User: Which surface does this 91-residue minibinder cover on its target, a bacterial polyketide cyclase / dehydrase and lipid transport protein?

Target: MLAARSIDIAIRAPLTQAYGFASQPENFPRWAAGLSSSLHRQGDDWIAETPEGRAIVLFSPPNDVGILDHHVRLPGKPDIHIPLRMIANGEGTLVVFTLFGQPDMDDAAFDRDAELVAKDLHALKALLENLYPA

Starting binder: SLEEQLEAGEKLLRKLFKLERDTAKMDSVDEKRKAMKDFQKDFDDLLGDDKDFPDFDDVSDDEFEDNLDDYLYQFRKNLGIYNHEVREALQ

Predicted complex (target, then binder):
Amino acid sequence: MLAARSIDIAIRAPLTQAYGFASQPENFPRWAAGLSSSLHRQGDDWIAETPEGRAIVLFSPPNDVGILDHHVRLPGKPDIHIPLRMIANGEGTLVVFTLFGQPDMDDAAFDRDAELVAKDLHALKALLENLYPA
Amino acid sequence: SLEEQLEAGEKLLRKLFKLERDTAKMDSVDEKRKAMKDFQKDFDDLLGDDKDFPDFDDVSDDEFEDNLDDYLYQFRKNLGIYNHEVREALQ
């Protein structure tokens, strides 16, 4: 069982708008700079450069329940599941990111990853609230 | 050329990953400051020196250590956007 941390943010935009933006992989570089290095399309694949090397990113199919989960595939390693969910709350959206630690990761490294996720979620909030002002 | 700019931007991103690892292992503020200054030179050469970063020589030791993770994050953010924009222009 890996260490786990839930990191969330409330965004003042309806779920349909928030999901519509975040579910398009071409929008990831606009907000997910921290733990999601660079993301770009190559053929039918989505590719990111990571500290561990070049990865294929596998996104959840389009859906109406706010699931933005993706998997990170590195050569010779098991896929890494990245849970990311959006939950409607009235006229707003709660975004929930689940961060799992690696077995050999120390607490400081895990805390740094959590800080990167929090910064990325704040960037997403700022973008969505600027595009869809109340 | 845009291809050369993208190659340079991707190379710089790998240097940033190394900077992040190296500074996490350094014990000395002086070592961290030098590494950050060396990277900033390459960053400014590629992205331009109008970016919102301090001169790291002008930042106190306490301020530098308190903000190191924020400086690293801003490098990631700016470089990610740069590489993305160059890729979009190549389409």

Advisor: It covers the target's E26 to P51 region and the helical face from R112 to A123, using its first and third helices. All structures and outcomes here are computed, not measured. The starting binder is the baseline until a variant improves on it.

User: Does the K77L substitution leave the binder holding the target better or worse?

Advisor: Neither; predicted binding is about equal. In helix 3, leucine keeps lysine's contact with target A33 and adds W31, without evident benefit. The baseline stays.

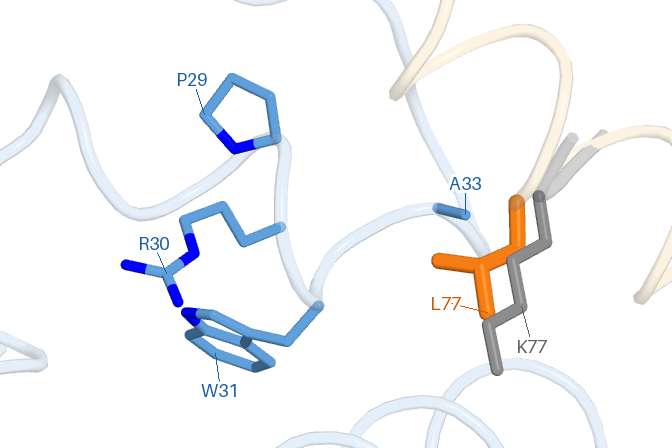
K77L near target W31 and A33, with the old side chain gray, the new orange and target residues blue. The close-ups each come from a single predicted structure, whose polar contacts are dashed; the text follows the consensus of the predictions, so the two can differ.

User: Is combining F17W, D70K and R87H deleterious?

Advisor: Yes, it is predicted to be. Binder W17 still lies against target E49, T50 and P51, but K70 loses the salt bridge to target K119, and H87 the hydrogen bond to target H40. Either loss could contribute.

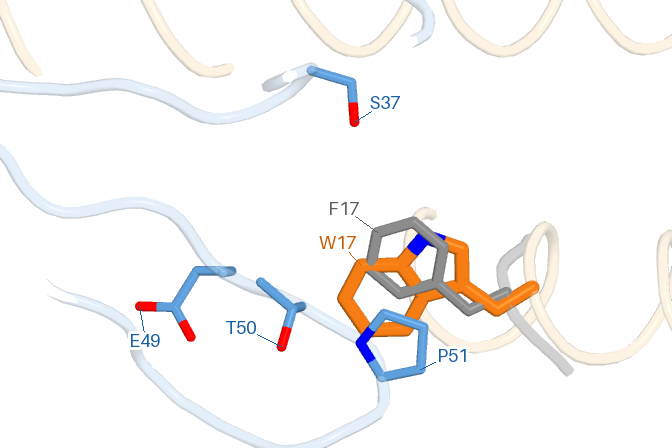
F17W beside target E49, T50 and P51.

User: Which binds more tightly, the baseline or the D69L, D70I, R76P variant?

Advisor: The baseline, by a large predicted margin. The variant has no reliable placement. It removes the side chains that bond to target K119 and the G34 backbone, and proline may distort helix 3.

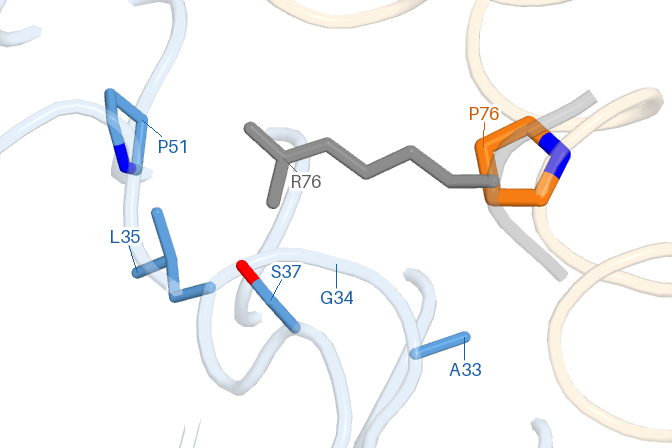
R76P overlaid on the baseline pose, near target A33 and G34.

User: Does Y73Q leave binding unchanged?

Advisor: No, predicted binding falls sharply, leaving the pose uncertain. The tyrosine rests against target K119 and hydrogen-bonds to D120. Glutamine can also donate hydrogen bonds, but probably cannot replace the ring's reach and packing.

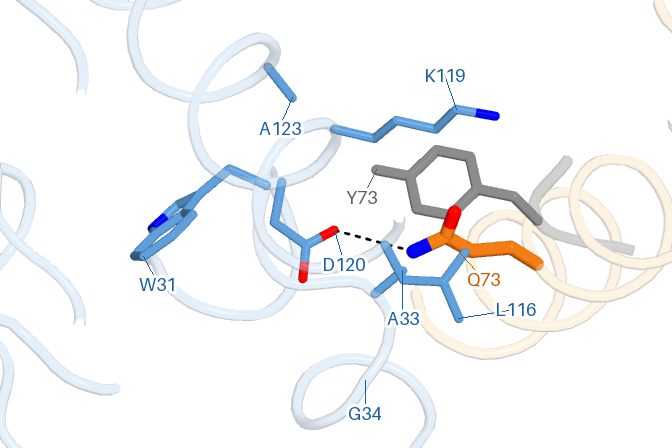
Y73Q near target K119 and D120.

User: Is binding better or worse with A24D?

Advisor: Neither, in the prediction. Alanine in helix 1 grazes target R112, while aspartate forms a salt bridge with it, perhaps too exposed to water to gain much. Alanine stays.

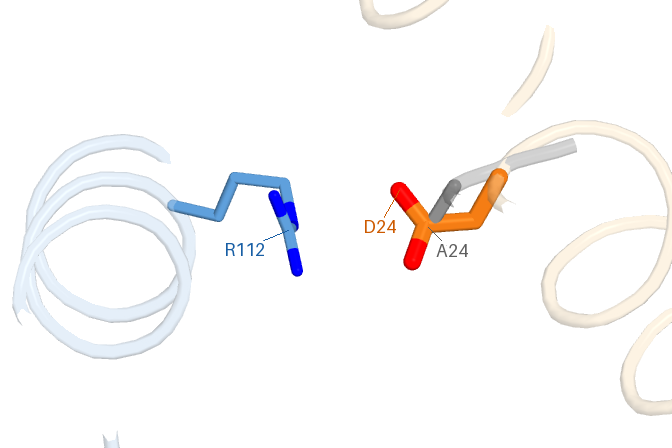
A24D beside target R112.

User: Are L68V, Y73W and R87W together deleterious?

Advisor: No, they are predicted to be neutral. Binder W73 adds contacts with target A33, L116 and A123, W87 reaches target R41, and position 68 stays off the interface. The added contacts do not explain the tie, and the set is not kept.

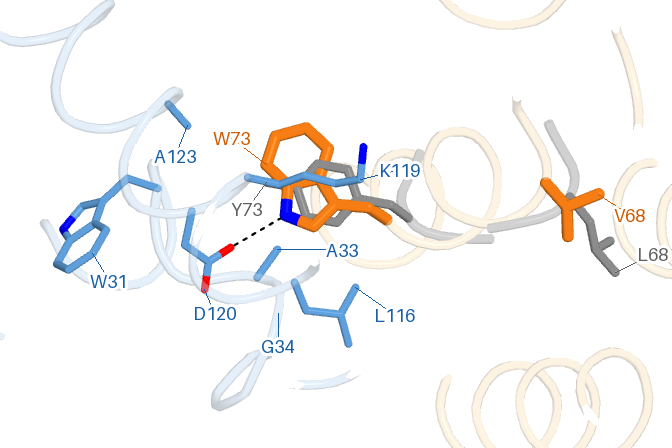
Y73W and L68V, with target A33, L116 and A123.

User: Compare D70Q, R76L and I81Y together with the baseline: which binds more tightly?

Advisor: The baseline is predicted to, by far, and the variant's pose is unresolved. The variant gives up the charge pair with target K119 and arginine's bond to the target backbone, while adding bulk near target P29. These effects cannot be separated.

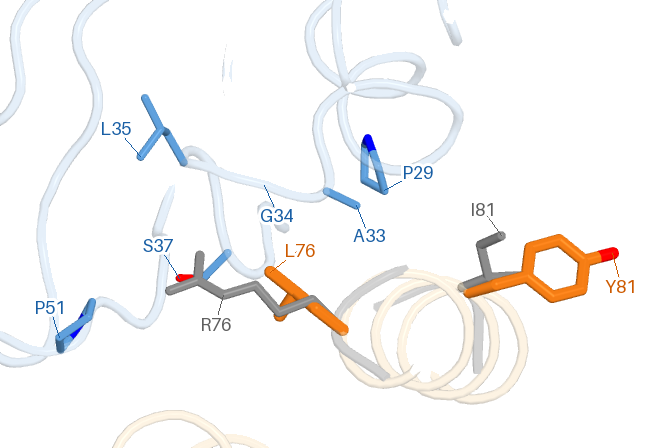
R76L and I81Y overlaid on the baseline pose, near target P29 and G34.

User: Is binding unchanged by F17R?

Advisor: No, modelled binding drops steeply, with no dependable pose. Phenylalanine in helix 1 lies across target E49, T50 and P51. That loop seems to favor a flat hydrophobic ring, even though arginine could pair with its glutamate.

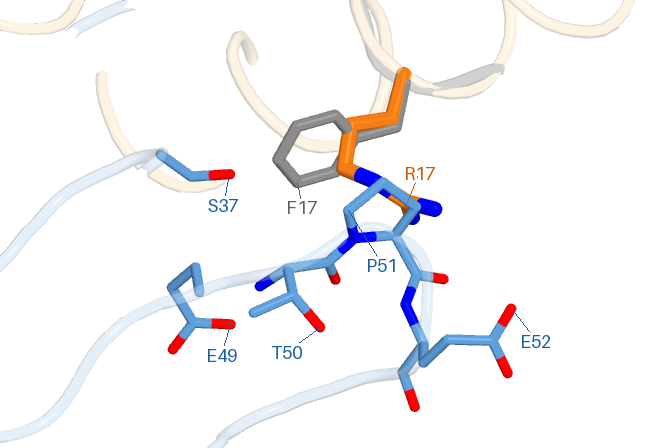
F17R overlaid on the baseline pose, near target E49 and P51.

User: Tell me whether the Y73D variant binds the target better or worse than the baseline.

Advisor: Far worse, as predicted here, and the binder cannot be placed with confidence. Aspartate removes the ring lying along target K119 and probably brings a repelling charge toward target D120.

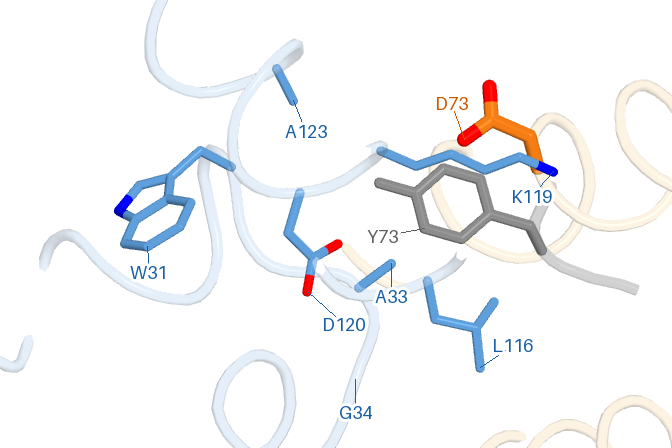
Y73D near target K119 and D120.

User: Is the F17Y, R76N, R87T combination harmful?

Advisor: Yes, the predicted loss is large, and no clear pose emerges. Shorter side chains at 76 and 87 probably cannot reach target G34 and H40, while position 17 gains a polar hydroxyl. Any could be responsible.

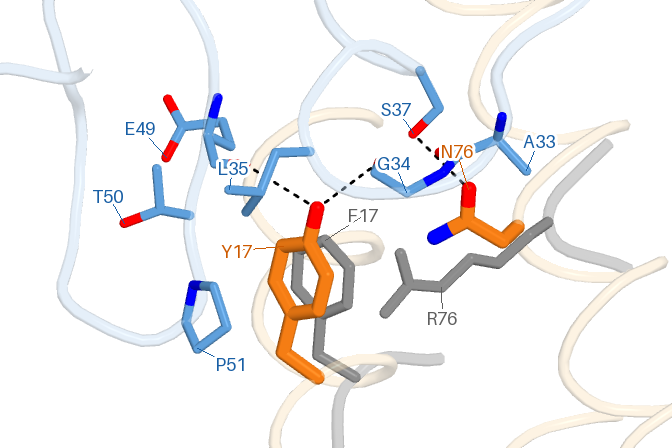
F17Y and R76N, with target G34, E49 and P51.

User: Which binds more tightly, the A24E, R76K, H84F variant or the baseline?

Advisor: The baseline is expected to. Binder K76 keeps the charge but loses the hydrogen bond to the target's G34 backbone, which may account for the decline. Binder F84 still touches target P29, and E24 finds no lasting partner.

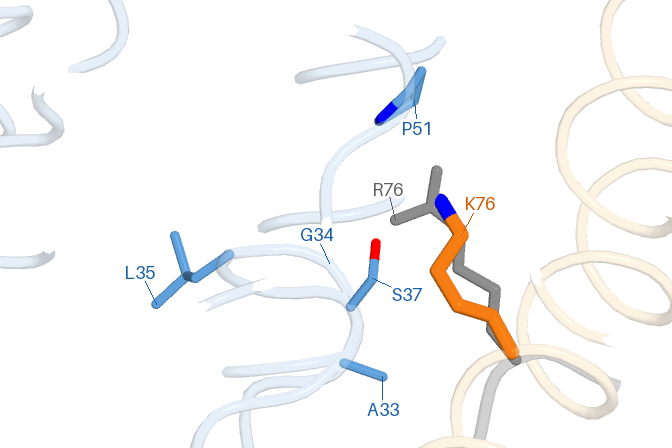
R76K near target A33, G34 and S37.

User: Do K77L, E85D and R87W leave binding unchanged?

Advisor: No, predicted binding goes up, making this the baseline. Binder L77 adds target W31, the formerly unengaged position 85 forms a salt bridge with target R30, and W87 trades a hydrogen bond to target H40 for packing across H40 and R41. Both K77L and R87W appear in earlier ties, so the gain may need E85D or the combination.

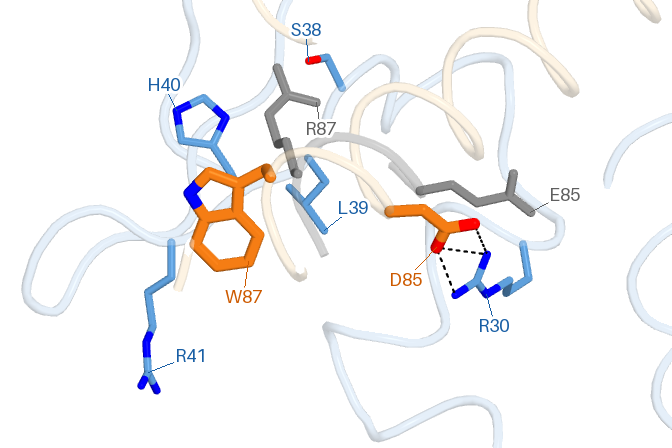
R87W and E85D, with target R30, H40 and R41.

User: Is R76Y better or worse than this baseline?

Advisor: Far worse in the prediction, with no trustworthy pose. The arginine lies against target A33, and a rigid ring may fit that loop poorly.

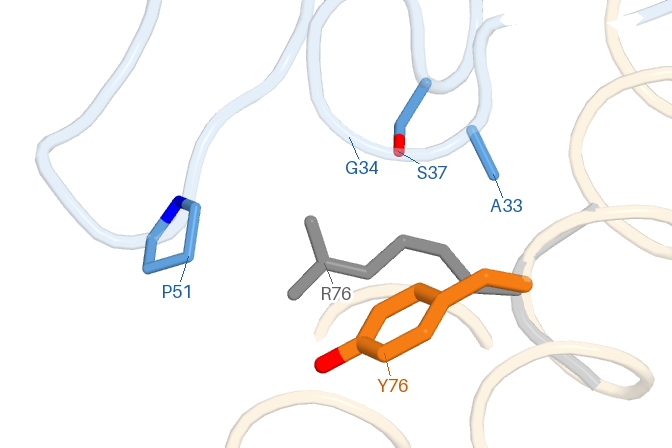
R76Y overlaid on the baseline pose, near target A33 and G34.

User: Are T23V, D44E and D69S deleterious?

Advisor: No, they are predicted to be advantageous, and all three substitutions carry forward. None of the old residues holds a target contact, but S69 hydrogen-bonds to target E115. Removing a negative charge near that glutamate may help, though no variant isolates it.

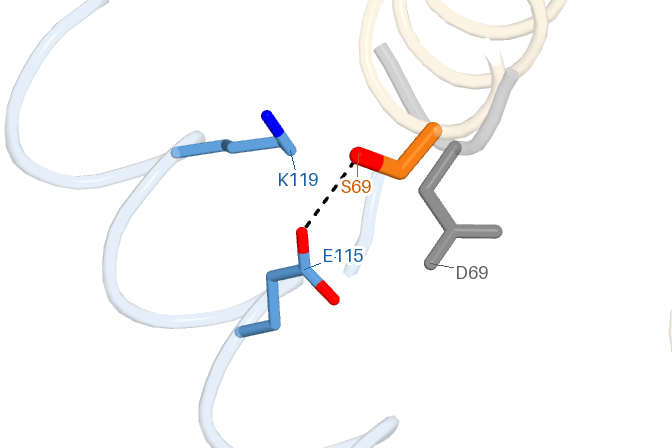
D69S beside target E115 and K119.

User: Which binds more tightly, Q74D or the baseline?

Advisor: Neither; they are modelled as equivalent. Neither side chain steadily engages the target from this helix 3 position, and glutamine stays.

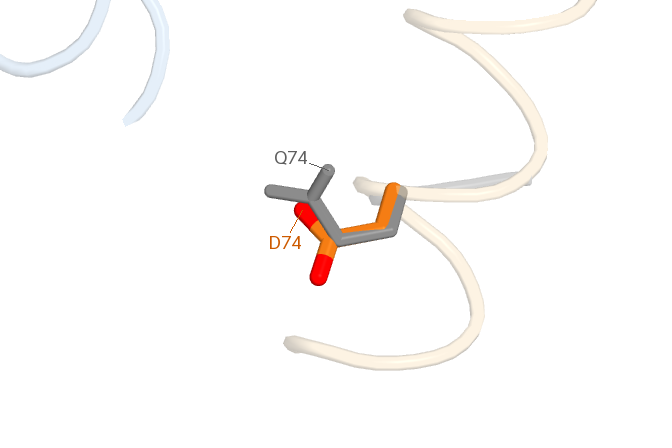
Q74D, with no target residue close enough to draw.

User: Does Y73W alone leave binding unchanged?

Advisor: No, predicted binding rises, and the substitution joins the baseline. Tryptophan gives up tyrosine's hydrogen bond to the target's W31 backbone, keeps the one to D120, and adds packing with L116 and A123. Its broader ring probably fills the site better. The earlier tie involving Y73W suggests the benefit depends on the surrounding sequence.

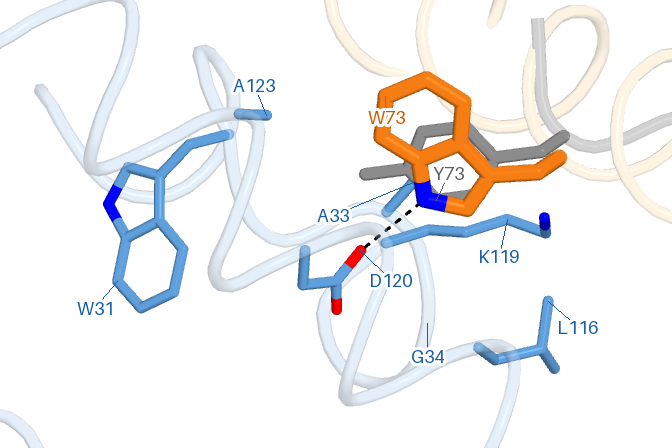
Y73W among target L116, K119, D120 and A123.

User: With L68V, N83G and E88Q, does the binder hold the target better or worse?

Advisor: Better, by prediction, and all are kept. Position 83 loses its hydrogen bond to target S38, 88 loses a glancing contact with target R30, and 68 remains unengaged. Elsewhere, binder E10, H84 and W87 gain contacts with target E49, E26 and W46 respectively, so the binder may settle differently.

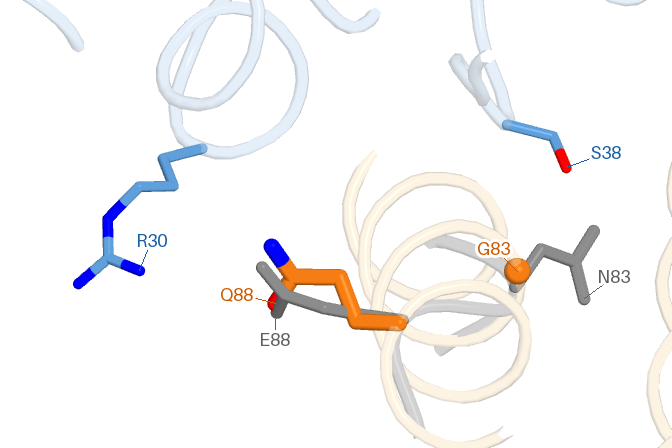
N83G and E88Q, with target R30 and S38.

User: Is combining E10N, W73E and R76T deleterious?

Advisor: Yes, severely so in the prediction, which gives no reliable pose. E10N removes a like charge near target E49, but any relief is probably outweighed by losing the ring beside target D120 and arginine's bonds to the target's A33 and G34 backbone.

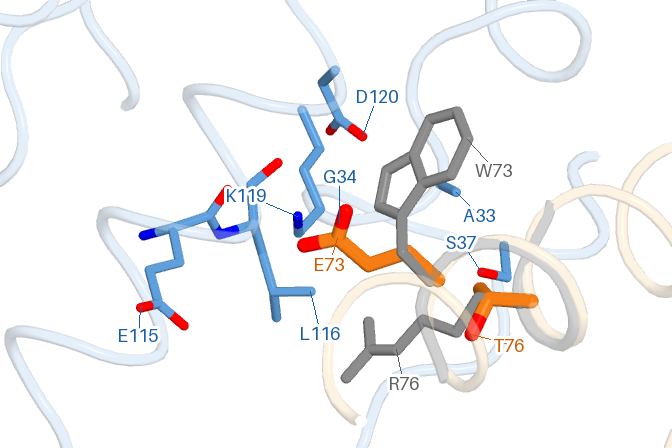
W73E and R76T overlaid on the baseline pose, near target G34 and D120.

User: Which binds more tightly, the baseline or the L13K, R76Q, H84F variant?

Advisor: The baseline, by a wide computed margin; the variant's placement is uncertain. The variant puts a charge where leucine meets target S37 and E49, replaces the backbone-binding arginine, and removes histidine's hydrogen bond to the target's L39 backbone. Each may contribute.

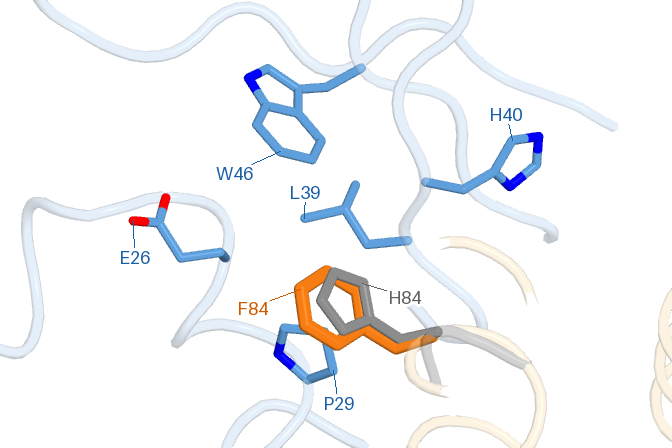
H84F overlaid on the baseline pose, near target E26, P29 and L39.

User: Which design is best overall?

Advisor: The one carrying T23V, D44E, L68V, D69S, Y73W, K77L, N83G, E85D, R87W and E88Q. It is predicted to bind far better than the start, with a confidently modelled interface.

Its sequence: SLEEQLEAGEKLLRKLFKLERDVAKMDSVDEKRKAMKDFQKDFEDLLGDDKDFPDFDDVSDDEFEDNVSDYLWQFRLNLGIYGHDVWQALQ

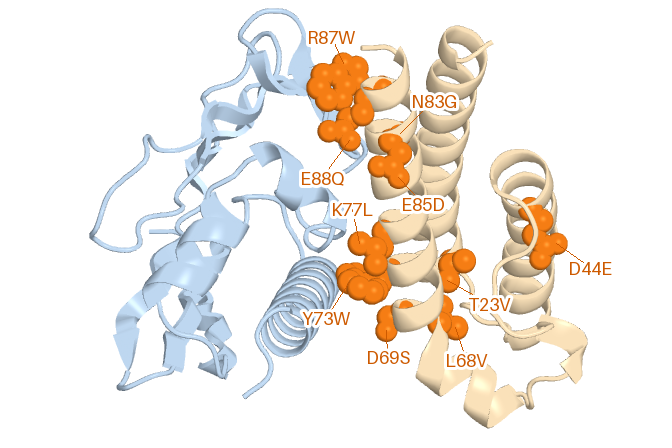
The final complex, with the target pale blue, the binder pale orange and substituted side chains as orange spheres.

User: What does this target want from a binder?

Advisor: The predictions favor aromatic anchors: phenylalanine at 17 against target E49 to P51, and tryptophan at 73, which packs among target A33, L116, K119 and A123 while hydrogen-bonding to D120. They also favor arginine at 76, bonding to the target's A33 and G34 backbone. Every variant replacing it fares worse, though only R76Y is tested alone.

With less direct support, they favor aspartate at 70 opposite target K119, leucine at 77 by target W31, histidine at 84 by target P29 and L39, and tryptophan at 87 across target H40, R41 and W46.

They argue against arginine at 17 and glutamine or acidic residues at 73, and suggest that an added contact, such as a salt bridge from position 24, need not strengthen binding.